# A helical minibinder against holo-[acyl-carrier-protein] synthase

The binder covered a mostly helical surface of holo-[acyl-carrier-protein] synthase from *Agrobacterium fabrum*, where aromatic side chains lay among arginines and lysines. All structures and binding effects described here were computed, not measured in a laboratory.

Target sequence: MIIGLGSDLIDIRRVEKSIERFGERFTHRCFTDIERAKSDGRKNRAASYAKRFAAKEACSKALGTGLANGVFWKDMGVVNLPGGKPTMILTNGAGARLAAMLPAGHRANIHLTITDDFPYAQAFVIIEALPVNG

Starting binder, 79 residues: ELSEKQEEMRGTVIDYIYKQVVKGLLPLDVAEEVIDKISNATEDILEKLHIALDELDEAMPDEEEQVEAFVKEVLELEA

Predicted starting complex, target first:
Amino acid sequence: MIIGLGSDLIDIRRVEKSIERFGERFTHRCFTDIERAKSDGRKNRAASYAKRFAAKEACSKALGTGLANGVFWKDMGVVNLPGGKPTMILTNGAGARLAAMLPAGHRANIHLTITDDFPYAQAFVIIEALPVNG
Amino acid sequence: ELSEKQEEMRGTVIDYIYKQVVKGLLPLDVAEEVIDKISNATEDILEKLHIALDELDEAMPDEEEQVEAFVKEVLELEA
Repeated sequence: MIIGLGSDLIDIRRVEKSIERFGERFTHRCFTDIERAKSDGRKNRAASYAKRFAAKEACSKALGTGLANGVFWKDMGVVNLPGGKPTMILTNGAGARLAAMLPAGHRANIHLTITDDFPYAQAFVIIEALPVNG
Repeated sequence: ELSEKQEEMRGTVIDYIYKQVVKGLLPLDVAEEVIDKISNATEDILEKLHIALDELDEAMPDEEEQVEAFVKEVLELEA
């Protein structure tokens, strides 16, 4: 069953300017080591960061979290499955929030899609609760 | 000598500011000043800002008004 849904649209140019102004203060604060390694290796570095920030925003909306207490950008990490399909791994407070949303005997399955068409980056997140044996 | 909880509050406010920069609701020069103040804020100030952010999120449906109100509060607390 679907227990969360979120989307976000971000202007890549704003992310680019944030990286230029704040450097590692921004990128280390808001992105995981895996996300930085992936993005820093891309030709269009700013677009890669923007898609990942959009993914975090979409995820936070799907979790239904406010701006208070225990859910941080770095705790909602974009990773790639074998074959390159993106998904998210939630840690710390974001992981705890996700666990709290699940019915008894269920596990989370996170669906993520990210895209960009300059100047925009977009993400959609669906959080699905599946029976542990499903 | 700040506790883990107070550093979490600092992180919450900093993450909020970066969100507003990316959303285009906060100019970069203002954001830098605000982040610097929050980075140096004492535990009493952090607690006040964290509470203020919660209250604004509940009371103000307009995200632009919320950001403006919160930034004013940050800039005024150390006057």

Binder helix 1 ran across target F26, R29, F53 and W73, while helix 2 covered target F22 and set acidic side chains against target R21 and R25. Each design was made from, and compared with, the template, meaning the best design up to that point. Mutations always refer to the binder.

## D15M and D57F

Together, D15M and D57F left predicted binding about the same. In helix 1, D15 had formed a salt bridge with target R29 and hydrogen bonds with target W73. Methionine instead lay against target C30, F53 and W73, and binder G11 lost its backbone hydrogen bond to R29. Nonpolar contact may have offset the polar losses. Loop position 57 stayed off the target.

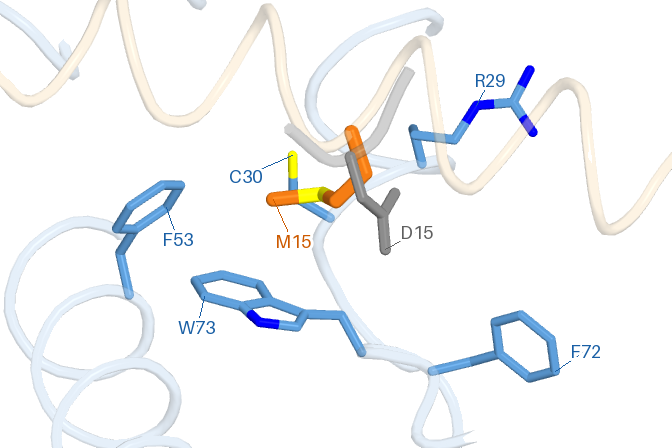
D15M near target R29, C30, F53, F72 and W73, with the old side chain gray, the new one orange and target residues blue. Only one of the repeated predictions is pictured each time, with dashes for its possible hydrogen bonds; some don't hold up in repeat predictions, and the text doesn't count them.

## Y16R and D36N

Predicted affinity held steady with Y16R and D36N. Position 16 in helix 1 only grazed target L67 as either residue. In helix 2, N36 replaced a salt bridge to target R25 with a hydrogen bond, suggesting that a neutral polar group could serve there. Elsewhere, binder K23 gained a hydrogen bond to the backbone of target L9, and binder L28 lost touch with target K17.

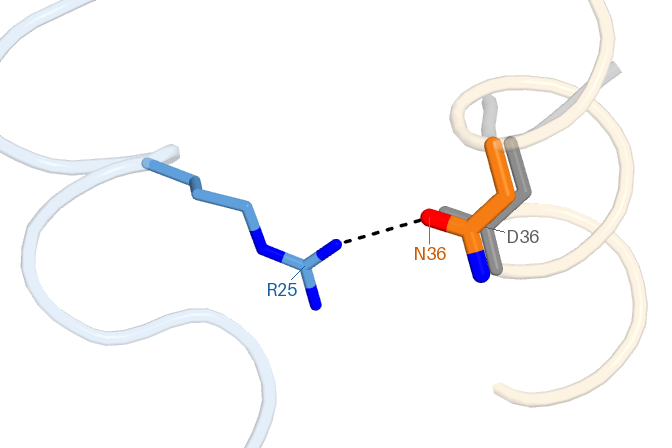
D36N beside target R25.

## D15P and K19P

D15P and K19P were predicted to destabilize the complex severely. P15 touched target R29 and G70 but lacked the aspartate's polar bonds, while P19 kept the lysine's contact with target W73 and added F53. A new salt bridge from binder K23 to target E57 did not rescue the design. Proline cannot donate a backbone hydrogen bond, so placing two in helix 1 probably strained it.

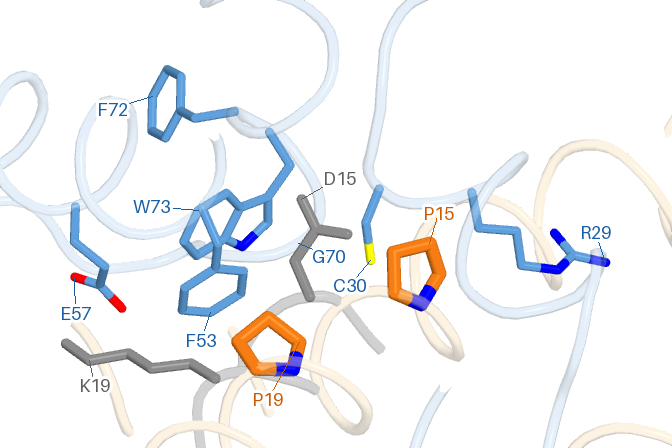
D15P and K19P among target R29, C30, F53, E57, G70, F72 and W73.

## D36E and H50K

The combination of D36E and H50K was computed to be neutral. The longer glutamate preserved the salt bridge to target R25, whose flexible side chain could presumably accommodate either acid. Position 50, in helix 3, had no lasting contact with the target before or after.

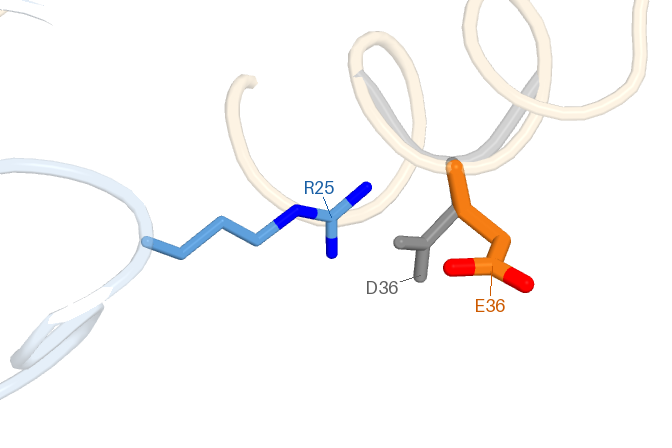
D36E next to target R25.

## E32D

E32D made no appreciable difference to predicted binding. E32 in helix 2 had paired with target R21 and rested against target F22. The shorter aspartate kept both interactions and also formed a salt bridge with target R25. The added pairing brought no evident benefit, perhaps because binder D36 already engaged that arginine.

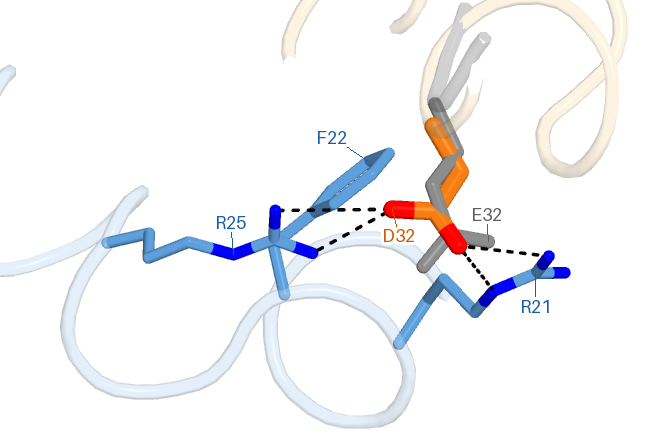
E32D with target R21, F22 and R25.

## Y18F

Y18F was level with the template by the score. Y18 in helix 1 had nestled among target F22, F26, R29 and C30, and phenylalanine retained these neighbors while adding target R25. The ring, rather than its hydroxyl, appeared to provide the fit.

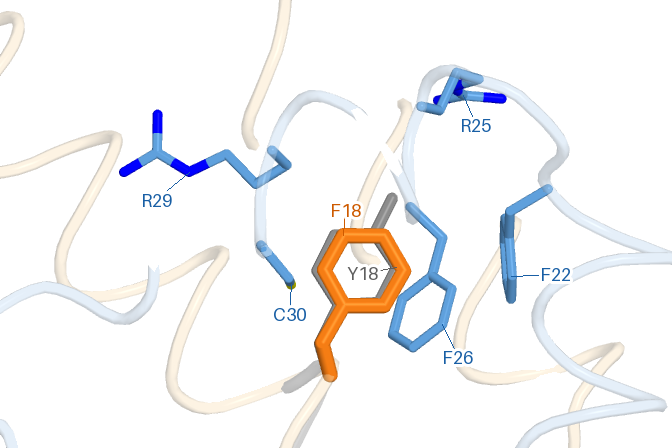
Y18F amid target F22, R25, F26, R29 and C30.

## E8D

With E8D, predicted affinity was essentially unchanged. E8 in helix 1 had only brushed target F72, and aspartate sat more fully against that loop residue. A small charged side chain offers little nonpolar surface to a ring, which may explain the lack of gain.

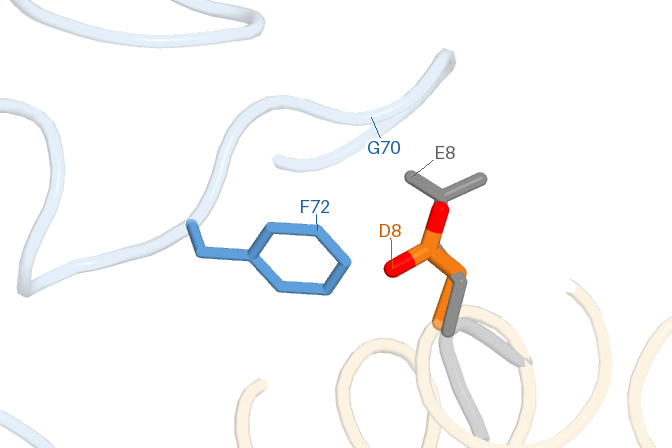
E8D near target G70 and F72.

## I14A

I14A was computed to be neither favorable nor unfavorable. The isoleucine in helix 1 had leaned on target R29, which alanine scarcely reached, and binder I35 also lost contact with target F22. Neither contact seemed essential. The starting sequence remained the template.

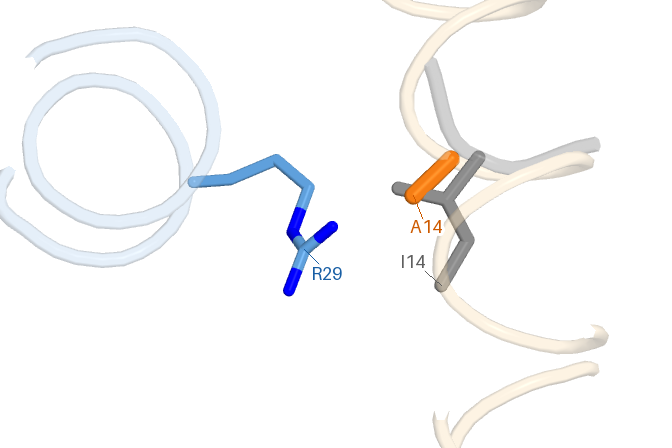
I14A beside target R29.

## R10Q

Predicted binding was stronger with R10Q, and this design became the template. Neither arginine nor glutamine at this helix 1 position held a contact with the target, so contacts did not explain the gain. Removing a positive charge might have eased the approach to an arginine-rich surface, but that was only an inference.

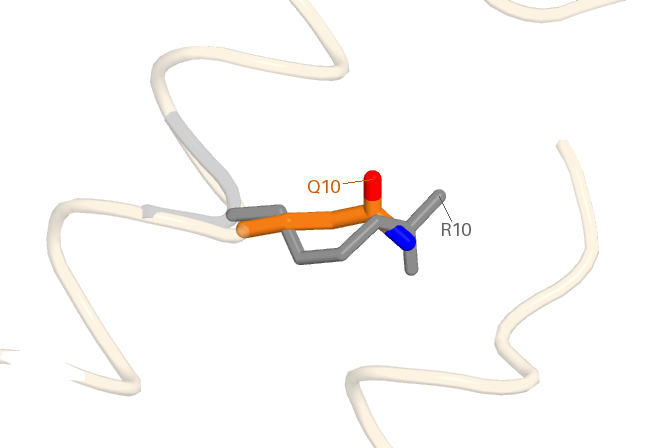
R10Q, with no target residue close enough to be drawn.

## I35L

On the new template, I35L had a negligible effect on predicted affinity. Leucine in helix 2 covered target F22 as isoleucine had, and added a backbone hydrogen bond with target R25. The two similarly sized nonpolar residues appeared interchangeable, and I35 was retained.

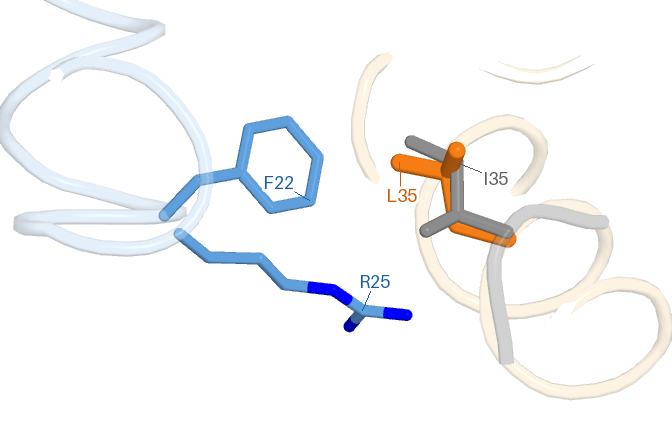
I35L with target F22 and R25.

## G24D

Predicted affinity fell with G24D. The glycine, in the loop after helix 1, had hardly reached target R14. Aspartate lay against that arginine and formed a salt bridge, while binder V21 and L26 gained backbone hydrogen bonds to it. These additions did not account for the decline. Glycine permits backbone angles that other residues resist, so the turn may have depended on it.

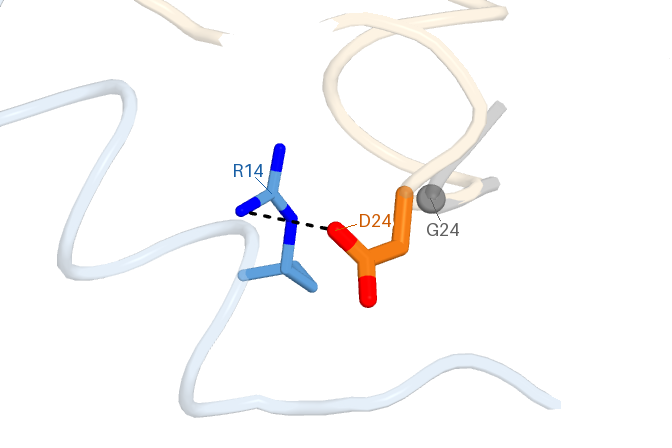
G24D beside target R14.

## G11S and D15N

The design carrying G11S and D15N was inferior by the score. In helix 1, S11 still hydrogen-bonded to target R29 and newly touched target F72. N15 stayed against target R29 and W73, but lost the salt bridge, the hydrogen bonds to W73 and a contact that D15 made with F72 in this template. Unlike the earlier methionine, asparagine may have offered too little nonpolar surface in return, although the serine could also have been responsible.

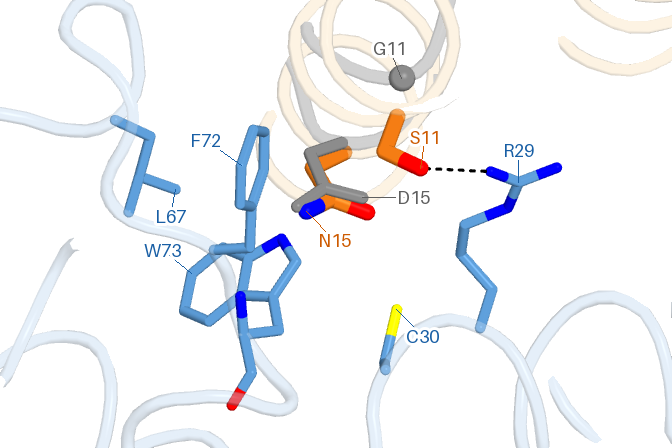
G11S and D15N near target R29, C30, L67, F72 and W73.

## A31V

A31V was computed to be highly unfavorable. A31 in helix 2 had just skimmed target F22. Valine pressed against the ring, while binder L28 lost contact with target R21 and binder I35 with F22. The branched side chain probably wedged the helix away from the surface, and valine's weaker preference for helices may have added to the cost.

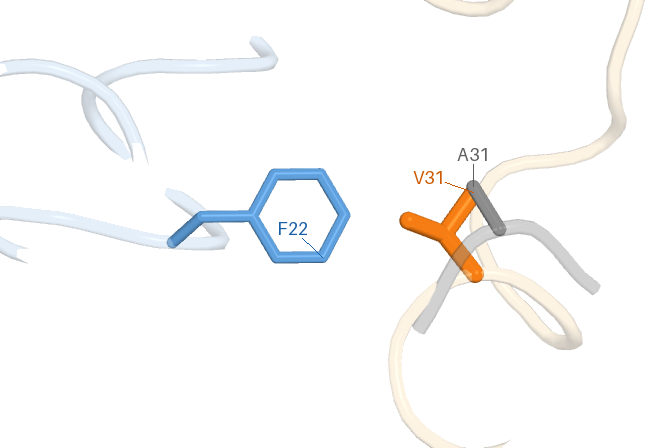
A31V against target F22.

## L28V and E32H

Predicted binding was weaker with L28V and E32H, both in helix 2. V28 still met target K17 and R21 but no longer reached F22. H32 remained against target R21 and F22 without the salt bridge to R21 that both glutamate and aspartate had made. Reduced coverage of the ring, the missing charge or both could have caused the drop.

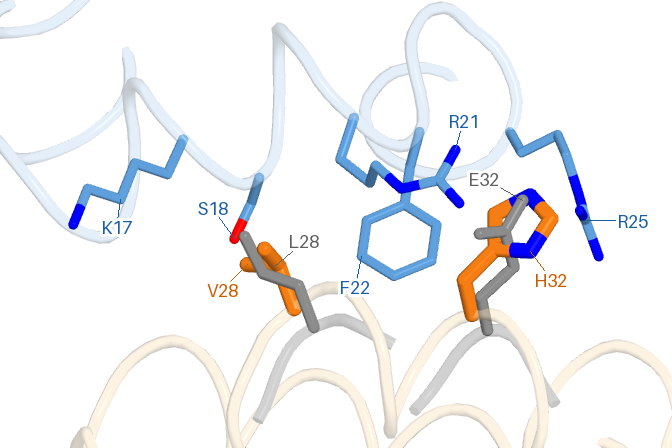
L28V and E32H facing target K17, S18, R21, F22 and R25.

## D15Q and V22W

Predicted affinity fell sharply with D15Q and V22W. In helix 1, V22 had occupied a hydrophobic pocket formed by target I10, V15, F26 and F53. Tryptophan kept those contacts and hydrogen-bonded to target S18. Q15 retained contact with target W73 and a hydrogen bond to its backbone, but binder positions 11, 15 and 18 all lost their interactions with target R29. The bulky indole may have displaced the helix, though its effect could not be separated from the glutamine's.

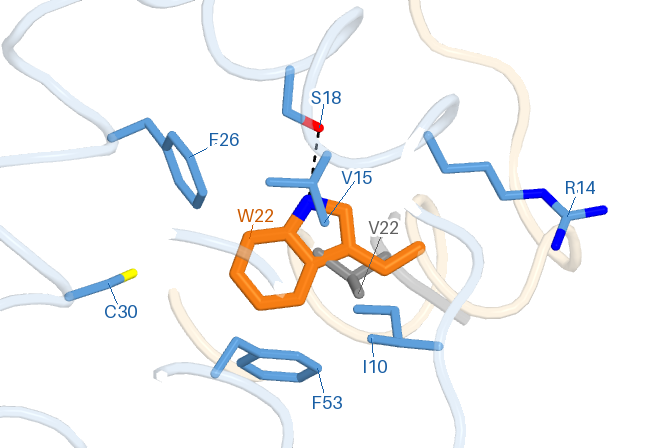
V22W among target I10, R14, V15, S18, F26, C30 and F53.

## V22I and K23N

V22I and K23N were predicted to stabilize the complex, and both were carried forward. At the end of helix 1, I22 contacted target I10, V15 and F53, though no longer F26. K23 had made only glancing contact with target R14, whereas N23 hydrogen-bonded to target E57. A slightly fuller pocket, the new bond or removal of a positive charge near R14 might have helped, but neither mutation was tested alone.

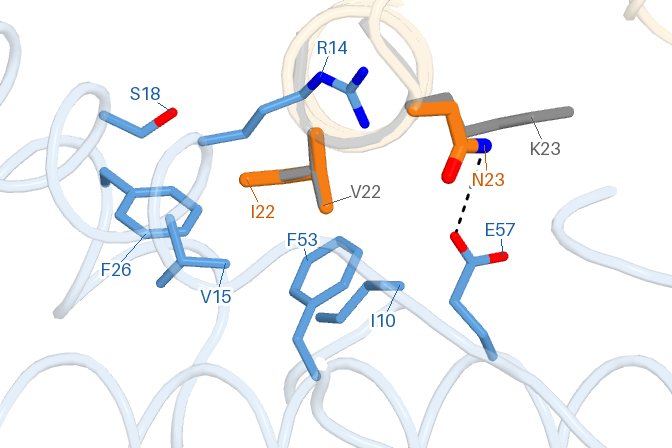
V22I and K23N with target I10, R14, V15, S18, F26, F53 and E57.

## The resulting binder

The best design combined R10Q, V22I and K23N. It was superior to the start by the score, and its interface was predicted with confidence.

Final sequence: ELSEKQEEMQGTVIDYIYKQVINGLLPLDVAEEVIDKISNATEDILEKLHIALDELDEAMPDEEEQVEAFVKEVLELEA

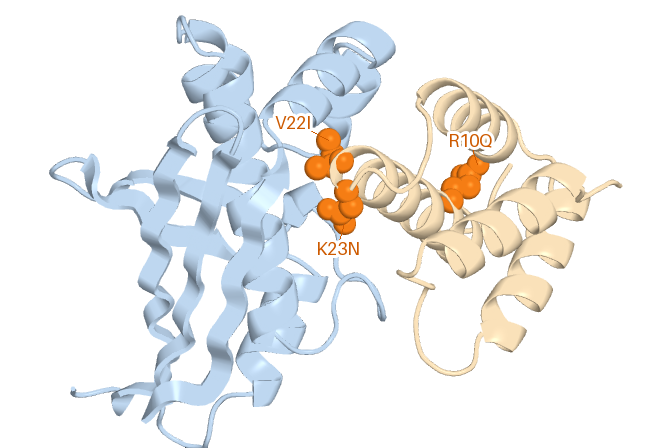
The whole final complex, with the target pale blue, the binder pale orange and side chains that differ from the start as orange spheres.

## What the predictions favored on this target

On binder helix 1, the predictions favored an aromatic ring at 18, against target F22 and F26, and a medium-sized aliphatic residue at 22, in the pocket by target I10, V15 and F53. D15 linked target R29 and W73, although a design with methionine there did about as well. In the best design, binder K19 and N23 both engaged target E57, and Q10 was preferred to arginine away from direct contact.

On helix 2, the favored arrangement surrounded target F22 with leucine at 28, a small alanine at 31, and isoleucine or leucine at 35. Acids at 29 and 32 paired with target R21, while position 36 met target R25 with either acid or with asparagine.

The clearest things to avoid were valine at 31 and aspartate in place of the loop glycine at 24. The pairs D15P/K19P, D15Q/V22W, G11S/D15N and L28V/E32H were also computed to be unfavorable, without either member being singled out. Added contacts alone did not reliably raise predicted affinity, and side chains that fitted the available space and suited the binder's backbone appeared to matter more.